The target is a bacterial HPr-rel-A system PqqD family protein.

Target sequence: MIQIRKNIAISDTGFLFDPFTGESYSLNSTGLEILLMLKNGYSLEEISQKITEKYDIDSETFERYFQDFISTLRLYHLTENE

Starting antibody Fv, with each chain numbered sequentially: VH: QVQLQQSGAELVKPGASVKLSCKASGYTFTDDYIYWVKQRPGQGLEWIGEIFPATGNTNFNEKFKSKATLTVDKSSSTAYMQLSSLTSEDSAVYYCTRGRYGKYWGQGTLVTVSA VL: DIQMTQSPASLSVSVGETVTITCRASENINNLLAWYQQKQGKSPQLLVYAASKLADGVPSRFSGSGSGTQYSLKINSLQSEDFGSYYCQHYSSAPWTFGGGTKLEIK

Predicted complex (target, then binder):
């Protein structure tokens, strides 16, 4: 299960702030929805259903975007799990 | 202690509109979907649609897309559903619920459409 | 739209009996299925999510099972408080349709 670090500040406009590094990040509305669903314990399958229906993309395309999104979060050390 | 408090019963005339409210507490309102369910007496349950409060993004059952409008007020942690062009078919109890399935339900709002 | 066919529509049973309620989806819903209990005049209450996971506080005499298009709710050793209506709902692709319901009555 992917978990976002609890000390990351998340705004409802997609602004992220890491108080340990002082770095900030910006998410588009899709990225914010995915991040908040992860925070609320949604499974990959549940997130996939919500996003693929909304944006009319297939699940394979979503999986690639999701893996890229997660890799980016890990690169910036915003997750609890490796 | 997630709570969803819905507005009171409505008696309305055909052709009018009504706006139902669902005030959330016990969690961060912008963090999760709110969705709405219709229950007519003896007719079971129908999913109407959902809204993600942080972004305002909606998704609807096609059956209700021209009937229902979903909005939120982030400052009051309140979701709204407006029902337009009311007919007797719209007489029902309407529930709000939070999340990916119905873990948390409001108490329901009875709407009665009567000439 | 995914159709949910729930059976039986009603059932008259005695306390202590075991009951099975079934739902059939018109296509694969990947275990994205919930079961609810509704007492007369009350909101639905979640029993099971993800086809087989019990919601917090739900007695272990309730169990969900199934996969693909076929799902069941089983109630072992019925108690007097278990009478009411039961609904399945998928939460796969929108719209998230409900089964027609099962009214469980005391014999």
């Amino acid at each position: 299960m992917i978990q976002i670090r609890k000390n990351i500040a998340i705004s409802d406009t997609g602004f992220l702030f890491d108080p340990f590094t002082g770095e900030s990040y910006s998410l588009n509305s899709t990225g914010l929805e995915i991040l908040l669903m992860l925070k609320n314990g949604y499974s990959l399958e549940e997130i996939s259903q919500k996003i693929t229906e909304k944006y009319d993309i297939d699940s394979e395309t979503f999986e690639r975007y999701f893996q890229d999104f997660i890799s980016t979060l890990r690169l910036y050390h915003l997750t609890e799990n490796e | 202690q997630v709570q969803l408090q819905q507005s009171g019963a409505e008696l309305v005339k055909p052709g009018a509109s009504v706006k139902l409210s669902c005030k959330a507490s016990g969690y961060t309102f912008t963090d999760d979907y709110i969705y709405w369910v219709k229950q007519r007496p003896g007719q079971g349950l129908e999913w109407i649609g959902e809204i993600f409060p942080a972004t305002g993004n909606t998704n609807f059952n096609e059956k209700f897309k021209s009937k229902a409008t979903l909005t939120v007020d982030k400052s009051s942690s309140t979701a709204y559903m407006q029902l337009s062009s009311l007919t007797s078919e719209d007489s029902a109890v309407y529930y709000c619920t939070r999340g990916r399935y119905g873990k948390y339900w409001g108490q329901g709002t009875l709407v009665t459409v009567s000439a | 739209d995914i159709q949910m066919t729930q059976s039986p529509a009603s059932l008259s049973v005695s306390v202590g009996e075991t009951v099975t309620i079934t739902c059939r989806a018109s296509e694969n819903i990947n275990n994205l299925l919930a079961w609810y209990q509704q007492k007369q005049g009350k909101s639905p209450q979640l029993l099971v999510y993800a086809a087989s996971k019990l919601a917090d506080g739900v007695p272990s005499r309730f169990s969900g099972s199934g996969s693909g298009t076929q799902y069941s709710l089983k109630i072992n050793s019925l108690q007097s408080e278990d009478f009411g209506s039961y609904y399945c709902q998928h939460y796969s692709s929108a719209p998230w349709t409900f089964g027609g319901g099962t009214k469980l009555e005391i014999k």

All structures and outcomes here are computed rather than measured, and real binding may differ.

The first trial makes the edit R100->G in heavy-chain CDR-H3. The arginine forms a salt bridge with target E46, lies against Y42 and E46, and hydrogen bonds to the backbone of G41, while its own backbone bonds to Y42. Predicted affinity increases. Glycine keeps only the backbone bond, but heavy-chain Y101 and K103 now settle against target Y42, and light-chain L32 reaches target Q49. Heavy-chain N57 loses a hydrogen bond to target E33. Removing the long side chain may let its neighbours fit more closely, outweighing the lost salt bridge. G100 joins the parent sequence, the best design so far and the basis for the next edit.

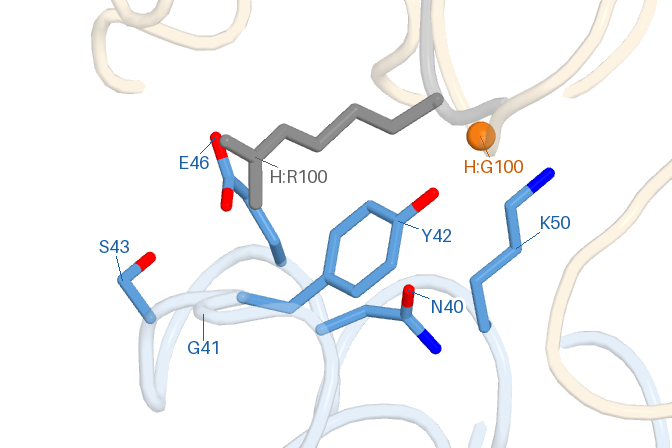
Heavy-chain R100->G near target G41, Y42 and E46, with the old side chain in gray, the new residue in orange and target residues in blue. Only one of the repeated predictions is pictured each time, with dashes for its possible hydrogen bonds; the text counts only contacts that most of the models share.

The next edit is A94->Y in light-chain CDR-L3, where the alanine's backbone hydrogen bonds to target E53. The modelled interaction gets much weaker. The complex can no longer be placed reliably, so no new contacts can be assigned. A residue whose backbone comes this close to the target helix may have no room for an aromatic ring. The parent sequence keeps A94.

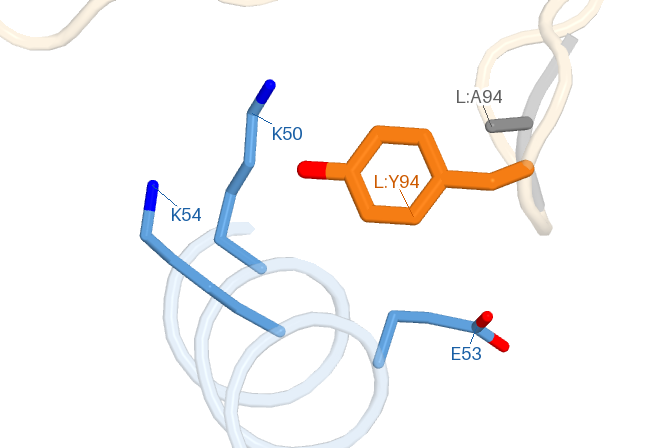
Light-chain A94->Y with target K50, E53 and K54.

In heavy-chain CDR-H2, N59 only grazes target E53, and the third trial changes it with N59->Y. This is predicted to strengthen binding. The tyrosine hydrogen bonds to target E53 and rests against both E53 and K54. Heavy-chain E50 also gains a salt bridge to target K54 and closer contact with K50. Tyrosine probably spans a gap that asparagine is too short to fill, offering a ring to the aliphatic stems of these charged residues and a hydroxyl to the carboxylate. Y59 is carried forward.

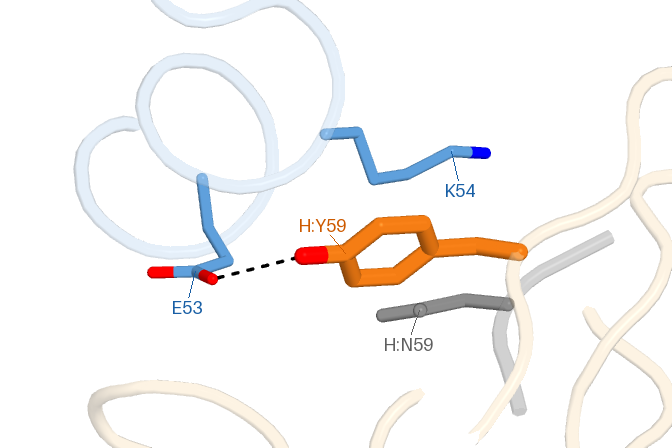
Heavy-chain N59->Y beside target E53 and K54.

The fourth trial returns to heavy-chain CDR-H3 with G100->L. The glycine's contribution is its backbone hydrogen bond to target Y42. The predicted effect is positive. Leucine preserves that bond and nestles among target M37, Y42, E46 and K50, although heavy-chain E50 loses some contact with target K50. Methionine, an aromatic ring and the stems of charged side chains can form a largely nonpolar lining, which likely suits leucine better than either an empty space or the long, charged arginine. L100 enters the parent sequence.

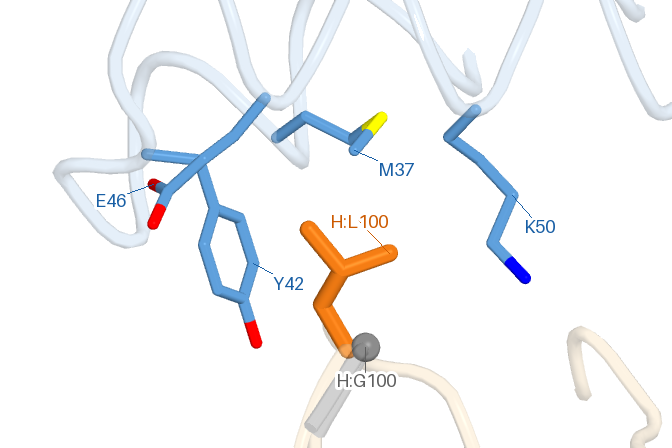
Heavy-chain G100->L among target M37, Y42, E46 and K50.

Heavy-chain F52, in CDR-H2, lies against E33 and L36 on a target helix. The edit F52->Y adds a hydroxyl to its ring, and predicted affinity decreases. Tyrosine touches the same residues without gaining a hydrogen bond. Elsewhere, heavy-chain A54 loses contact with target D12, and heavy-chain N57 loses a hydrogen bond to target Y55. The hydroxyl may be costly to bury without a partner, or it may nudge the loop out of place. F52 stays.

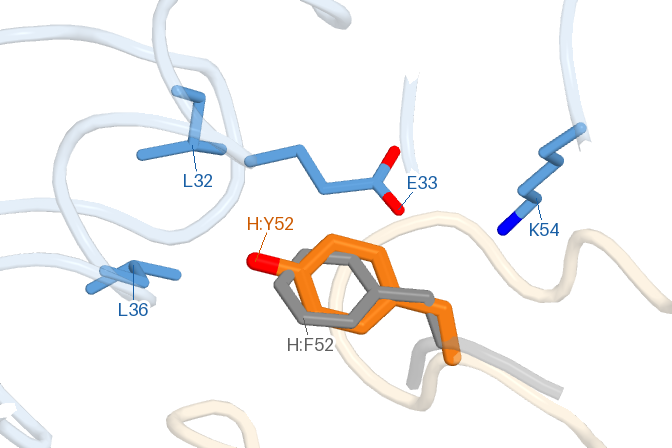
Heavy-chain F52->Y with target L32, E33, L36 and K54.

The sixth trial is S93->A in light-chain CDR-L3, at a serine that makes only glancing contact with target Q49 and E53. Predicted affinity is essentially unchanged. Alanine is just as loosely engaged with those residues, which suggests that the serine hydroxyl does little at the interface. The edit is not kept.

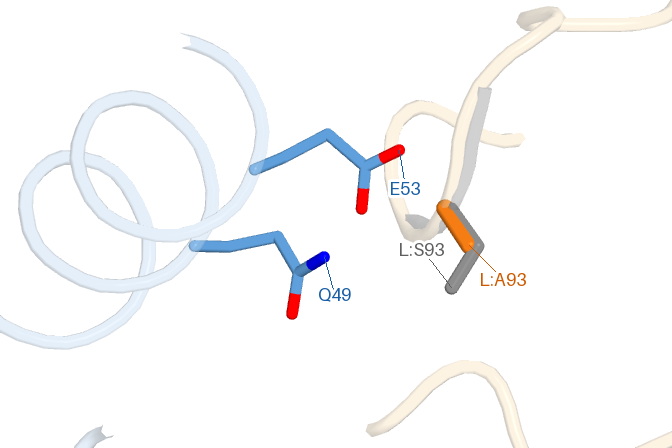
Light-chain S93->A near target Q49 and E53.

Next comes heavy-chain L100->V, shortening the side chain that sits among target M37, Y42, E46 and K50. The modelled interaction gets weaker. Valine retains the backbone bond to target Y42 and still touches Y42 and K50, but it no longer reaches M37 or E46. Being hydrophobic is apparently not enough here, and leucine's extra length seems necessary to fill the space. The parent sequence retains L100.

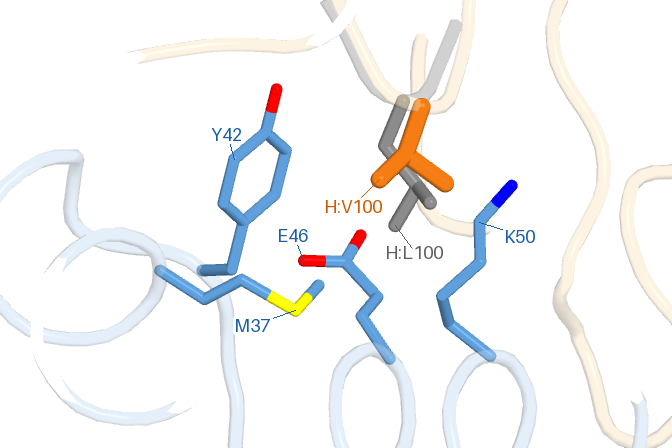
Heavy-chain L100->V among target M37, Y42, E46 and K50.

The eighth trial applies R98->L in heavy-chain CDR-H3, replacing an arginine that hydrogen bonds to target N40. The predicted effect is neutral. Leucine makes no lasting contact with the target, so the lost bond appears to be worth little, perhaps because water can satisfy the same polar groups. With nothing gained, R98 remains.

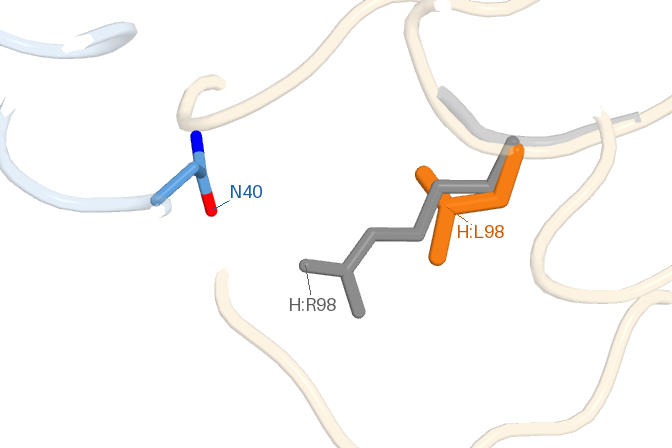
Heavy-chain R98->L near target N40.

Light-chain Y91, in CDR-L3, both rests against target E46 and hydrogen bonds to it. The edit here is Y91->R, and it is predicted to weaken binding greatly. Although its charge is complementary, the arginine forms no salt bridge with target E46 and merely brushes Q49. The heavy chain also loses contacts, between its T30 and target D12, its E50 and target K54, and its N57 and target Y55. The rigid ring probably positions a hydrogen bond and supports the wider interface in a way that a flexible, charged side chain cannot. Y91 is retained.

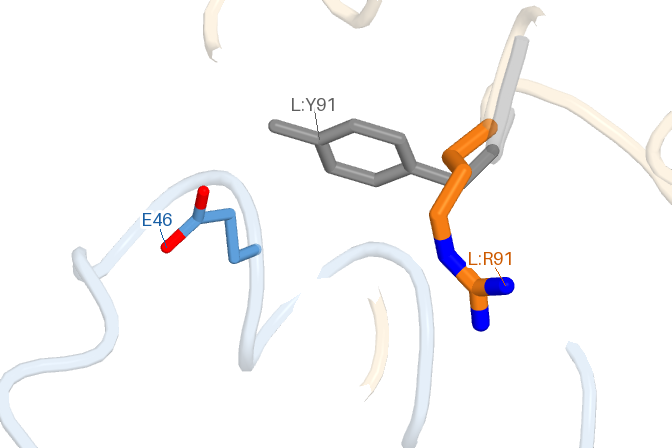
Light-chain Y91->R with target E46.

The tenth trial moves along that loop to light-chain S92->L. The serine hydrogen bonds to target Q49 through its backbone. The modelled interaction stays about as strong. Leucine keeps the bond and adds side-chain contact with target Q49, while contact with target E53 shifts from light-chain A94 to S93. These small gains and losses may simply cancel, and the parent sequence is unchanged.

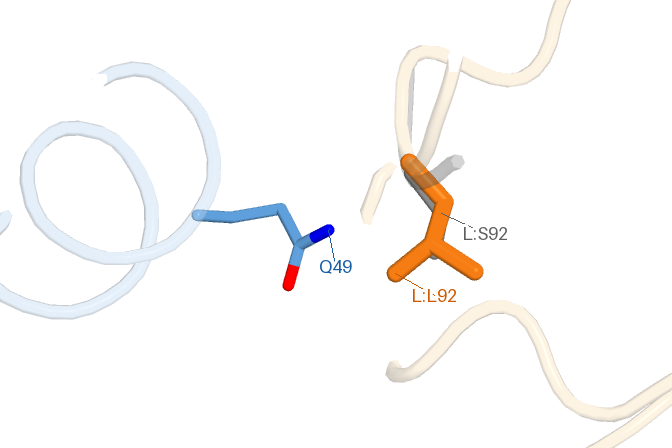
Light-chain S92->L beside target Q49.

Heavy-chain F52->L then puts an aliphatic side chain in place of the ring that lies against target E33 and L36. Predicted affinity holds about level. Leucine touches target E33 but not L36, heavy-chain D31 gains contact with target K39, and heavy-chain N57 loses its bond to target Y55. That bond also disappears with F52->Y, so its loss alone is unlikely to explain the tyrosine result. The position seems to favor a nonpolar side chain, aromatic or not. The parent sequence keeps F52.

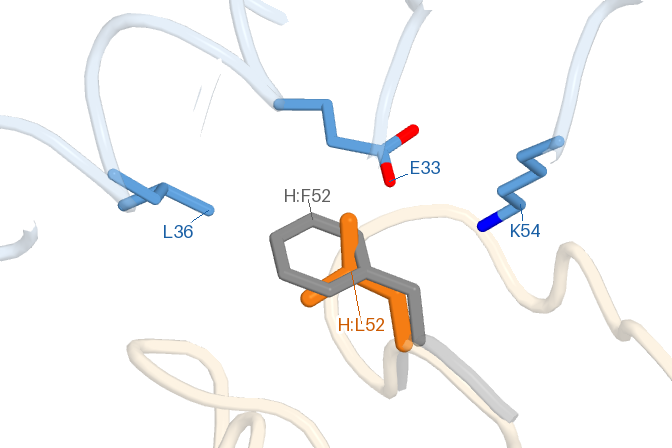
Heavy-chain F52->L with target E33, L36 and K54.

The twelfth trial is light-chain S92->K, again at the serine whose backbone bonds to target Q49. The predicted effect is negligible. Lysine preserves the bond and leans against target Q49 without forming a salt bridge, and light-chain A94 loses contact with target E53. Serine, leucine and lysine all fare alike, probably because the useful interaction comes from the backbone they share. S92 stays.

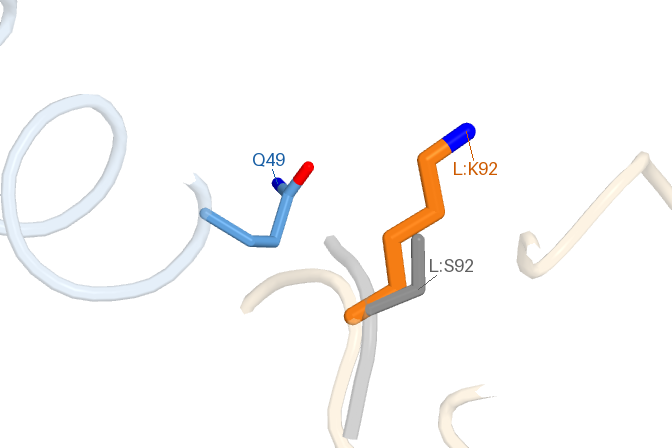
Light-chain S92->K beside target Q49.

In light-chain CDR-L1, L32 rests against target E46 and Q49. With the edit L32->D, predicted affinity decreases. Aspartate gives up those contacts and brings a negative charge close to target E45, while light-chain Y91 loses its snug fit against target E46. Charge repulsion and the loss of nonpolar surface probably both contribute on this acidic stretch of the target. The edit is dropped.

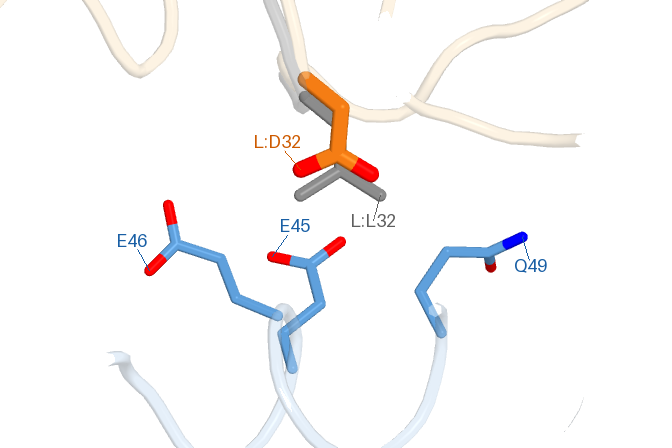
Light-chain L32->D near target E45, E46 and Q49.

The fourteenth trial makes W96->V in light-chain CDR-L3, where the tryptophan lies against target K50. This is predicted to weaken binding. Valine has no consistent contact with the target. Light-chain L32 picks up target E45, but heavy-chain E50, T55 and N57 lose their respective interactions with target K54, S29 and Y55. The broad indole likely both covers the lysine and braces the neighbouring heavy-chain loop, and valine is too small for either job. W96 remains in the parent sequence.

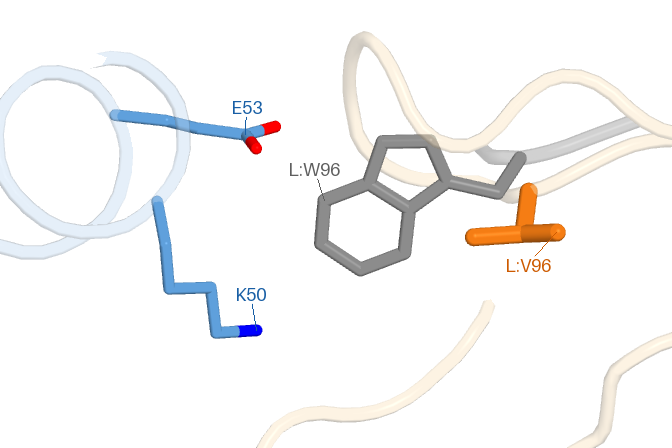
Light-chain W96->V with target K50 and E53.

Heavy-chain D32, in CDR-H1, fits against target N40 and Y42 and hydrogen bonds to Y42. The edit is D32->Y, and the predicted effect is strongly negative. The antibody docks in a different pose, in which the tyrosine only skims target Q49. The original site probably cannot accommodate a bulky ring in place of a short hydrogen bond acceptor. D32 is kept.

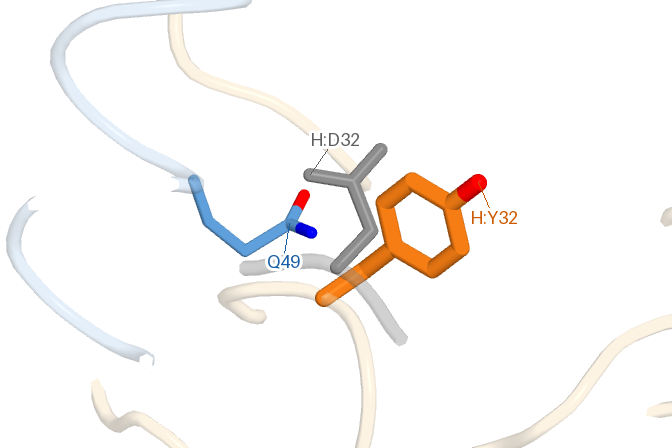
Heavy-chain D32->Y with target Q49, showing the old binder laid onto the new pose.

The best design overall is the one from the fourth trial, which differs from the start by heavy-chain N59->Y and R100->L, the latter reached through glycine. Its predicted affinity is much higher than that of the starting antibody, and its interface is modelled with confidence.

Final sequence: VH: QVQLQQSGAELVKPGASVKLSCKASGYTFTDDYIYWVKQRPGQGLEWIGEIFPATGNTYFNEKFKSKATLTVDKSSSTAYMQLSSLTSEDSAVYYCTRGLYGKYWGQGTLVTVSA VL: DIQMTQSPASLSVSVGETVTITCRASENINNLLAWYQQKQGKSPQLLVYAASKLADGVPSRFSGSGSGTQYSLKINSLQSEDFGSYYCQHYSSAPWTFGGGTKLEIK

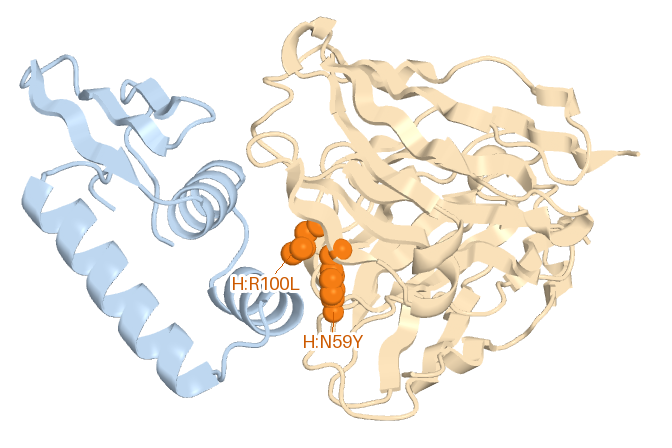
The final complex, with the target in pale blue, the binder in pale orange and the side chains that differ from the start as orange spheres.

For this target, the predictions favor a nonpolar side chain of leucine's length at heavy-chain 100, filling the space among target M37, Y42, E46 and K50. Around it they favor aromatic rings against the target's charged helical residues: heavy-chain Y59 at E53 and K54, light-chain Y91 at E46, and light-chain W96 at K50. Both tyrosines also hydrogen bond to their glutamates. Heavy-chain 52 does best with phenylalanine or leucine near target E33, light-chain 32 with leucine against target E46 and Q49, and heavy-chain 32 with its short aspartate at target Y42.

The final model also holds salt bridges from heavy-chain D31 to target K39, E50 to target K50 and K54, and K74 to target D12, though no trial edits these residues. Heavy-chain 98 and light-chain 92 and 93 tolerate the substitutions tried but gain nothing from them.

The predictions argue against bulky rings at light-chain 94 and heavy-chain 32, a hydroxyl on the ring at heavy-chain 52, a negative charge near target E45, and shrinking heavy-chain L100 or light-chain W96. They also disfavor relying on arginine to pair with target E46, where a well-fitted leucine or tyrosine is expected to bind better.